How does a small protein hold on to a surface where oily side chains lie beside polar and charged ones? It has to cover the former while making up for any water it strips from the latter. That is the problem posed by this largely helical site on a bacterial transcriptional regulator of the ArsR family. Every structure and effect on binding here is computed, and none is measured.

The target's sequence: MTEQEAVEFGKAVGDLTRQRILRFCCCTPKSVGDIAKQVEVRQPTASHHLAILEKAKLVERDQHGKVVYYQVNQERMANCCGALMMNLAPEDSTTQAFQAHCCEC

The starting binder, 84 residues long: SKDEEELEILLNLANVLLILRDPKTFKMLVKKALNVLIKFAKKTGNKKLLKKFKKIRKKHKKAPAKESRKYAYQIIKIIEKAIN

Predicted starting complex, target first:
Amino acid sequence: MTEQEAVEFGKAVGDLTRQRILRFCCCTPKSVGDIAKQVEVRQPTASHHLAILEKAKLVERDQHGKVVYYQVNQERMANCCGALMMNLAPEDSTTQAFQAHCCEC
Amino acid sequence: SKDEEELEILLNLANVLLILRDPKTFKMLVKKALNVLIKFAKKTGNKKLLKKFKKIRKKHKKAPAKESRKYAYQIIKIIEKAIN
């Protein structure tokens, strides 16, 4: 993970509203409407946050007709977290598997 | 300050870990977060934080993966108090 990629990941997850979105979408797909209701914002605001998360590849977008769904990419989240922690406190090779799956592919 | 910025990043990372589903992956990442936080506490000379995080690391190491989430909540509370 490059320093720029670490900054972008940190910015993507450092926002309180985006953290709430990620928690809500962690395990099952959620519609934009349901996300907006859950985090108590209007739909355009939720879509803005989701675009940021999608650009960082932290959520996957899936459109079913007129309804758009989002779900957290669990593997991407884990790999980016692991890679950032390695940059902050490098360890032995125990995290090599995470580095191989990191967003730098 | 640079130290406050790093602690905010570590708080955000700790909160983000709660999003992860897999218990074994979660436990491994909590272990890494504790090592980062201990390094931070040593670097800043904060003996109170260092003692708290070392105690949590010792208990967390022995805990089953399914119990790892409670340690993440403890870490978050400690960081929040340190920022405030």
């Amino acid at each position: 993970m490059t320093e720029q990629e670490a900054v972008e990941f940190g910015k993507a997850v450092g926002d309180l509203t985006r953290q709430r979105i990620l928690r809500f979408c962690c395990c099952t797909p959620k519609s934009v409407g349901d996300i907006a209701k859950q985090v108590e914002v209007r739909q355009p605001t939720a879509s803005h946050h989701l675009a940021i998360l999608e650009k960082a590849k932290l959520v996957e977008r899936d459109q079913h007709g007129k309804v758009v769904y989002y779900q957290v990419n669990q593997e991407r989240m884990a790999n980016c977290c692991g890679a950032l922690m390695m940059n902050l406190a490098p360890e032995d090779s125990t995290t090599q598997a995470f580095q191989a799956h990191c967003c730098e592919c | 300050s640079k130290d406050e910025e790093e602690l905010e990043i570590l708080l955000n990372l700790a909160n983000v870990l709660l999003i992860l589903r897999d218990p074994k992956t979660f436990k491994m990442l909590v272990k890494k977060a504790l090592n980062v936080l201990i390094k931070f506490a040593k670097k800043t000379g904060n003996k109170k934080l260092l003692k708290k995080f070392k105690k949590i690391r010792k208990k967390h190491k022995k805990a089953p993966a399914k119990e790892s989430r409670k340690y993440a909540y403890q870490i978050i509370k400690i960081i929040e108090k340190a920022i405030n």

What happens when M28K puts a charge in the binder's second helix, where Met28 rests against the target's Phe98? Predicted binding is essentially unchanged, and the starting design remains the running best. Lys28 finds no lasting partner, which suggests that the methionine's contact adds little.

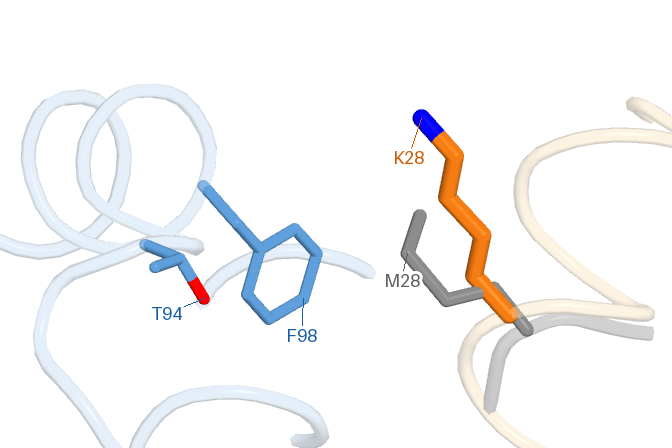
M28K, with the old side chain in gray, the new one in orange, and the target's Thr94 and Phe98 in blue. Each close-up shows one of several predicted models, with close polar atoms joined by dashes; only those that persist from model to model count as bonds in the text.

What about N12D with K61S? The binder's Asn12, in the first helix, touches the target's Gly14 and hydrogen-bonds to its Gln19, while Lys61, in the binder's third helix, has no regular target contact. This design is predicted to bind more tightly, and both edits are carried forward. Asp12 leaves Gly14 but keeps the bond to Gln19. A carboxylate may accept that bond more strongly, though neither edit is tested alone.

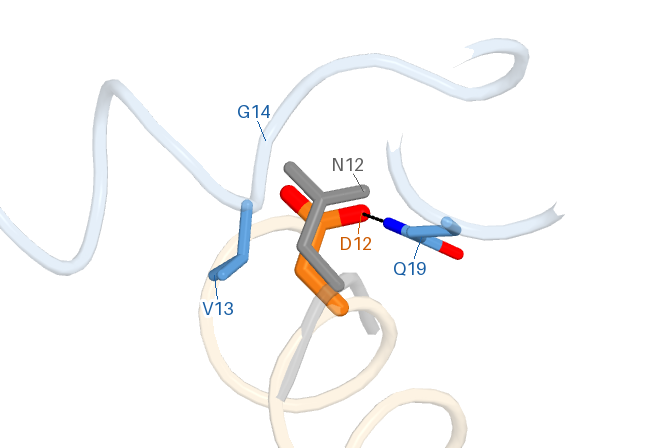
N12D beside the target's Val13, Gly14 and Gln19.

How does L13Q fare, given that the binder's Leu13 lies against the target's Cys81 and Met85? Predicted binding is much weaker, so leucine stays. The binder can no longer be placed reliably, probably because a polar amide gives up water here and finds little to bond with.

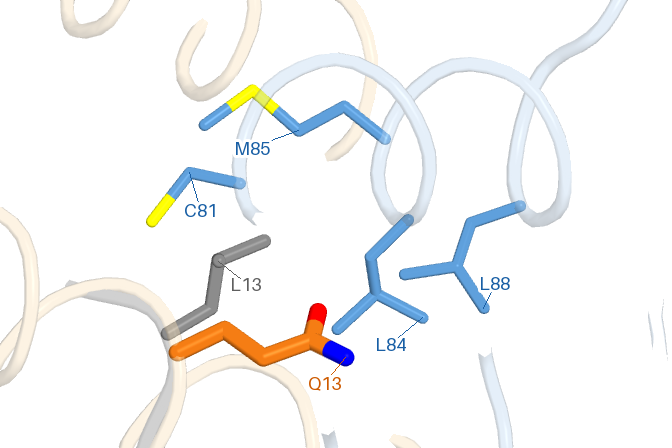
L13Q laid onto the earlier design's pose, with the target's Cys81, Leu84, Met85 and Leu88.

What does an aromatic ring do in I19F? The binder's Ile19 nestles among the target's Leu22, Arg23 and Val72 and makes a backbone hydrogen bond with its Gln74. The design is predicted to bind far more weakly and is dropped. No convincing bound arrangement emerges. Both residues are hydrophobic, so the ring's size and shape are the likely trouble.

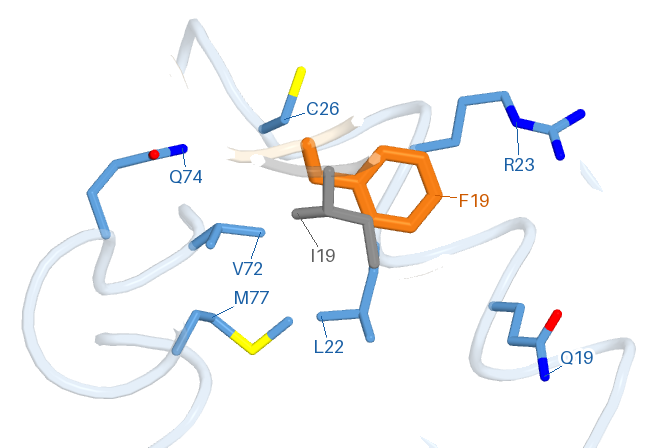
I19F among target residues including Leu22, Arg23, Val72 and Gln74.

What comes of pairing V16N with L29F? The binder's Val16 meets the target's Val13 and Met77, and its Leu29, on the second helix, meets the target's Ala78, Cys81, Met85 and Phe98. Predicted binding is greatly reduced, and neither edit is kept. With the complex uncertain, we cannot tell whether a buried amide, a crowded ring or both are responsible.

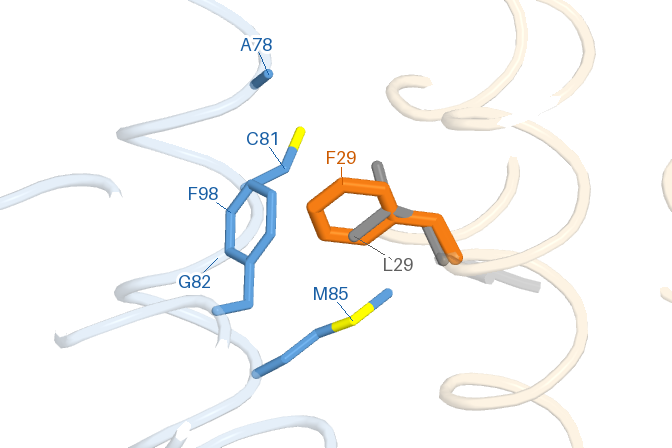
L29F with the target's Ala78, Cys81, Gly82, Met85 and Phe98.

And L10E with R21S? The binder's Leu10 only grazes the target's Leu88, whereas its loop residue Arg21 lies along the target's Cys26, Cys27 and Gln74, with a backbone hydrogen bond to Gln74. The pair gives much weaker predicted binding and is discarded. The binder's position becomes unclear. An acid near a nonpolar patch could be costly, as could shortening the loop side chain.

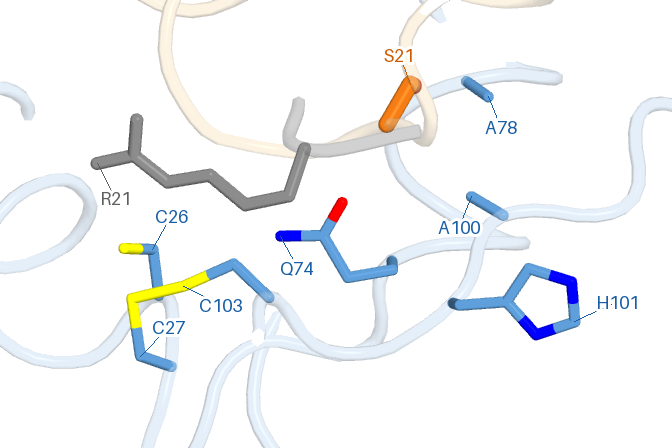
R21S laid onto the earlier design's pose, near target residues including Cys26, Cys27 and Gln74.

What does one extra carbon do, as in V16I, where the binder's valine touches the target's Val13 and Met77? Predicted binding is reduced, so valine remains. Ile16 holds on to Val13 but trades Met77 for the target's Gln19, hinting that the larger branched side chain sits differently.

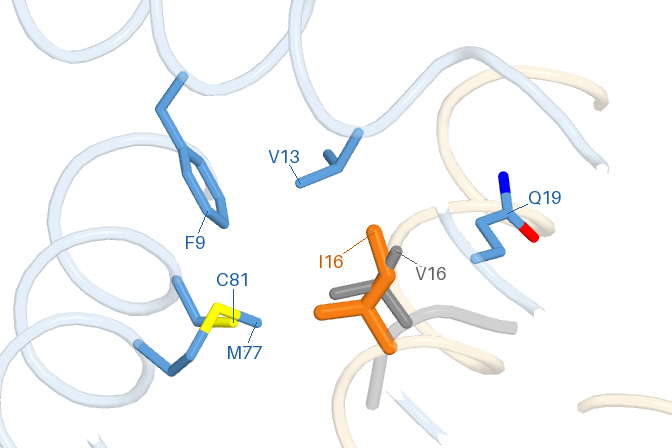
V16I with the target's Phe9, Val13, Gln19, Met77 and Cys81.

How do two tyrosines fare, in L18Y and L29Y? The binder's Leu18 just brushes the target's Arg23, while its Leu29 covers the target's Ala78, Cys81, Met85 and Phe98. This design is predicted to bind much more weakly and is set aside. It yields no trustworthy contacts. Both designs with a ring at position 29 suffer, which suggests crowding, but each carries a second edit.

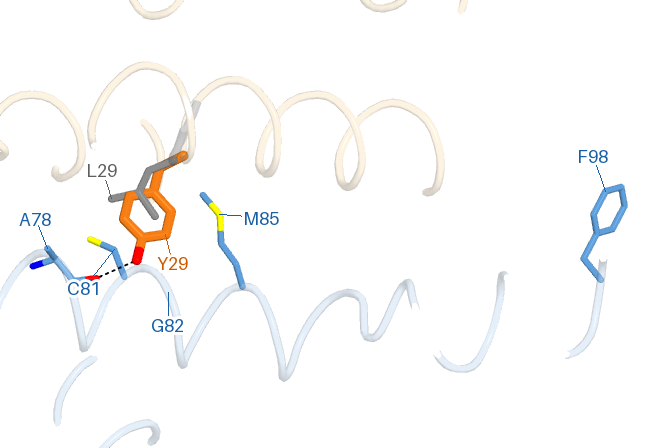
L29Y facing the target's Ala78, Cys81, Gly82, Met85 and Phe98.

What follows from R21K with L34A? The binder's Arg21 contacts the target's Cys26, Cys27 and Gln74, and its Leu34, in the second helix, has no consistent target partner. Predicted binding is improved, making this the running best. Lys21 retains Cys27, Gln74 and the backbone bond. Elsewhere, the binder's Val16 reaches the target's Gln19, and its Lys39 bonds to the backbone of the target's Pro90, while some packing on the target's Met85 and Leu88 is lost. The binder may be settling differently, through either edit.

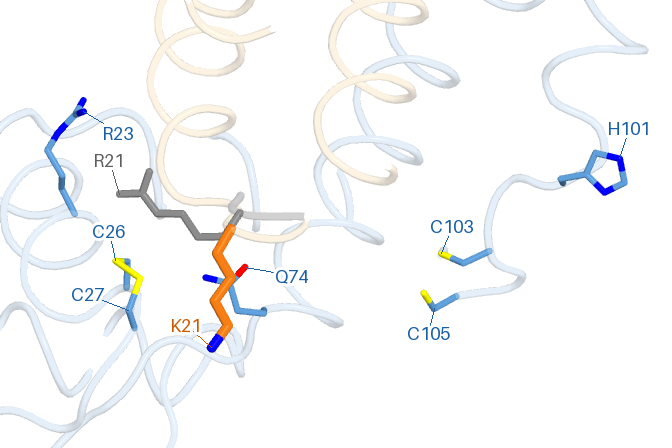
R21K near target residues including Arg23, Cys26, Cys27 and Gln74.

How does I19F behave in this new setting, with the binder's Ile19 against the target's Leu22, Cys26 and Val72? Predicted binding is again far weaker, and isoleucine stays. The binder has no well-defined placement, so the presumed misfit seems to survive the nearby edit.

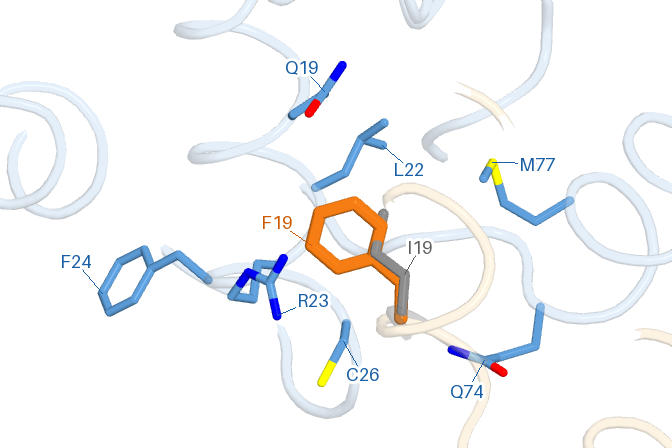
I19F laid onto the earlier design's pose, with target residues including Leu22, Arg23, Cys26 and Gln74.

And V16I, now that the binder's Val16 touches the target's Val13, Gln19 and Met77? The design is predicted to bind much more weakly and is not kept. Ile16 has the same partners. The binder's Leu17 regains the target's Met85, but contact between binder Leu10 and target Leu88 disappears, as does the bond to Pro90. The extra bulk may nudge the helix, although these changes hardly explain so large a loss.

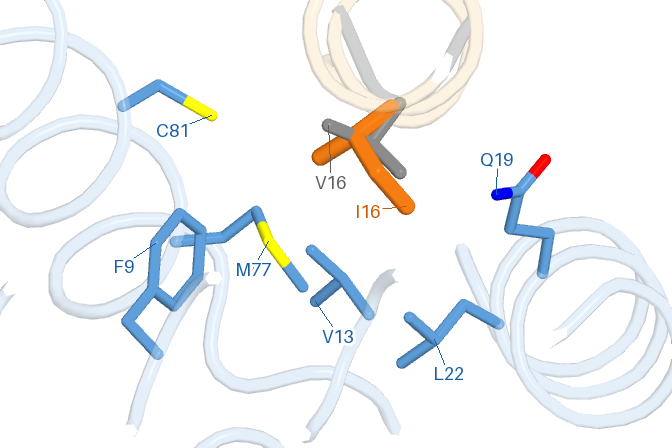
V16I among target residues including Val13, Gln19 and Met77.

What happens with L17V and K21Q together? The binder's Leu17 rests on the target's Cys81, and its Lys21 on the target's Cys27 and Gln74. Predicted binding is weaker, and the running best stands. Val17 loses Cys81 and only skims the target's Met85, while Gln21 preserves lysine's contacts. Some packing is gained elsewhere, but the Pro90 bond goes. Shorter reach at position 17 or lost charge at 21 could be the cause.

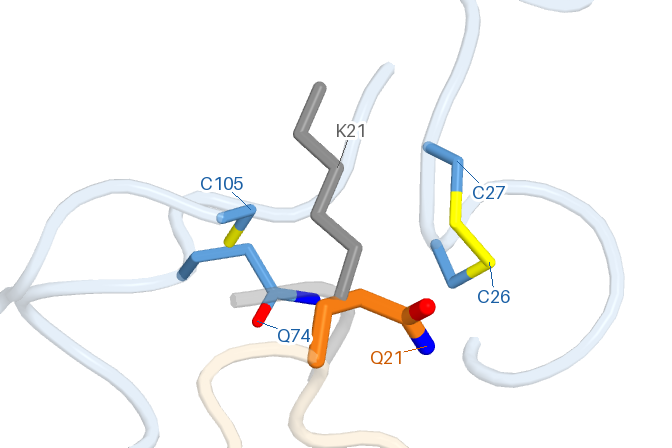
K21Q beside the target's Cys26, Cys27, Gln74 and Cys105.

What of L20Q with V36R? The binder's loop residue Leu20 sits on the target's Met77 and Ala78, and its second-helix Val36 on the target's Met85 and Ala89. Predicted binding is sharply reduced, so both edits are left behind. No dependable complex appears. Each edit brings a polar group to nonpolar partners, and either might be enough to explain this.

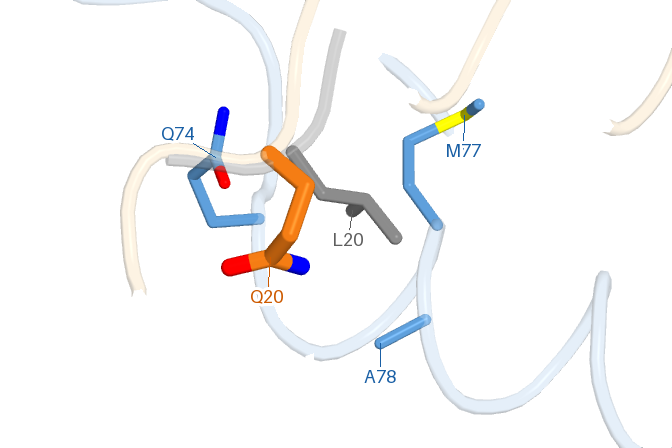
L20Q laid onto the earlier design's pose, with the target's Gln74, Met77 and Ala78.

What if I19A and L20A trim two neighbours to methyl groups? Between them, the binder's Ile19 and Leu20 cover the target's Leu22, Cys26, Val72, Met77 and Ala78. The trimmed design is predicted to bind far more weakly and is rejected. Its position on the target is unresolved, plausibly because alanines leave too much of this surface unfilled.

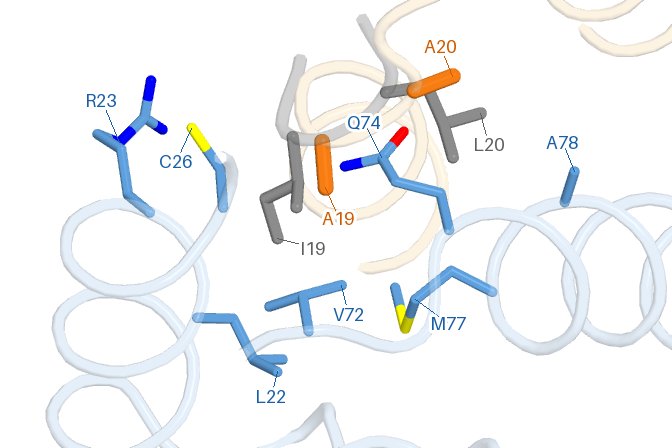
I19A and L20A laid onto the earlier design's pose, with target residues including Leu22, Val72, Met77 and Ala78.

What does A72V do in the binder's fourth helix, where Ala72 makes no persistent target contact? Predicted binding is stronger, and the edit joins the running best. The new valine does not engage the target either. However, the binder's Ile9 and Leu13 gain the target's Leu84, and its Ala33 regains the target's Met85, while its Val16 and Lys32 ease off the target's Gln19 and Met85, respectively. The effect is presumably indirect, perhaps through packing within the binder.

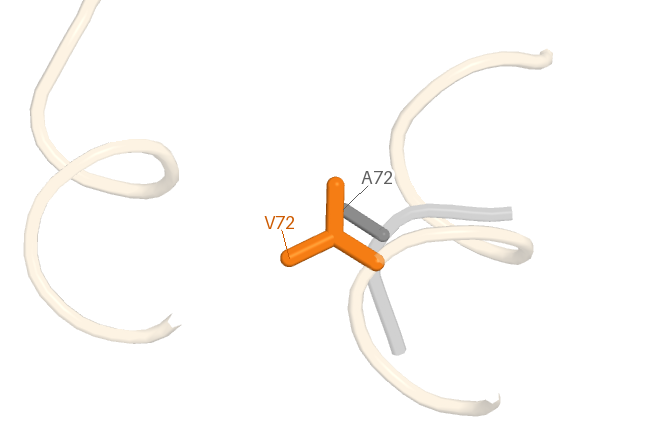
A72V, with no target residue close enough to be drawn.

How does I19F fare alongside I9L? The binder's Ile9 lies on the target's Leu84 and Leu88, and its Ile19 on the target's Leu22, Arg23, Cys26 and Val72. Much weaker predicted binding rules the pair out. The binder lacks a credible placement, and since I19F alone does the same in earlier designs, we learn little about I9L.

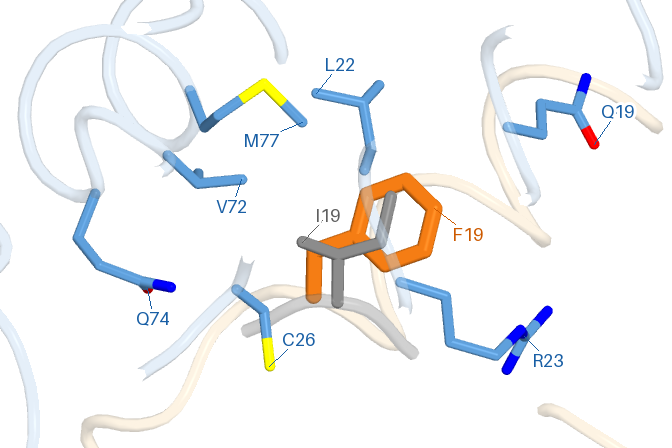
I19F with target residues including Leu22, Arg23, Cys26 and Val72.

What results from V16M with K32Y? The binder's Val16 contacts the target's Val13 and Met77, while its Lys32 scarcely reaches the target's Met85 and Glu91. Predicted binding is about the same, so the running best holds. Met16 adds the target's Phe9 and Gln19, and Tyr32 lies against the target's Met85, Thr94 and Phe98. Flexible methionine may fit where branched isoleucine struggles, or the two edits may offset each other.

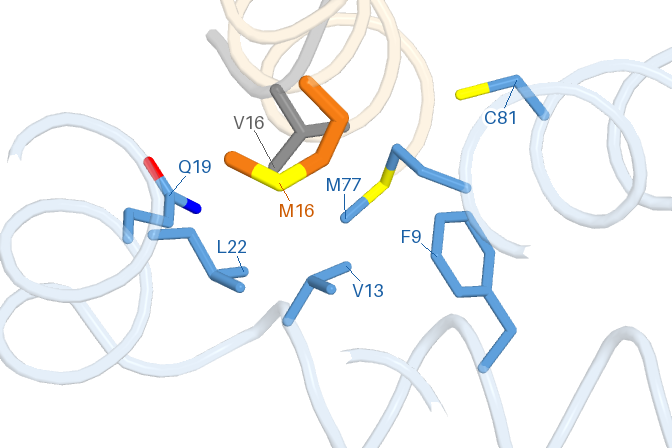
V16M among target residues including Phe9, Val13, Gln19 and Met77.

The best design overall carries N12D, R21K, L34A, K61S and A72V. It is predicted to bind much more tightly than the start, with a confidently modelled interface.

Its sequence: SKDEEELEILLDLANVLLILKDPKTFKMLVKKAANVLIKFAKKTGNKKLLKKFKKIRKKHSKAPAKESRKYVYQIIKIIEKAIN

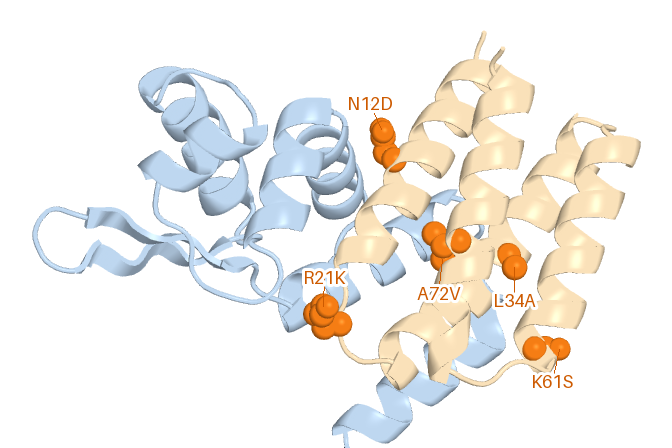
The final complex, with the target in pale blue, the binder in pale orange, and side chains that differ from the start as orange spheres.

So what does this target want? The predictions favor an aliphatic binder face, with Ile9, Leu13, Leu17, Leu29, Ala33 and Val36 covering the target from Ala78 to Ala89, and the binder's Val16, Ile19 and Leu20 fitting around the target's Val13, Leu22 and Met77. Single edits give the clearest support to leucine at binder position 13, valine at 16 and isoleucine at 19. Paired edits suggest aspartate at 12, bonding to the target's Gln19, and lysine at 21, along the target's Cys27 and Gln74. Away from the interface, valine is favored at binder position 72.

The predictions argue against glutamine at 13, isoleucine at 16 and phenylalanine at 19. Less directly, they discourage rings at 29, polar groups elsewhere on the oily face, and shorter side chains at 17, 19 and 20. Hydrophobic character and added contacts do not by themselves improve predicted binding, which seems to depend as well on how each side chain fits.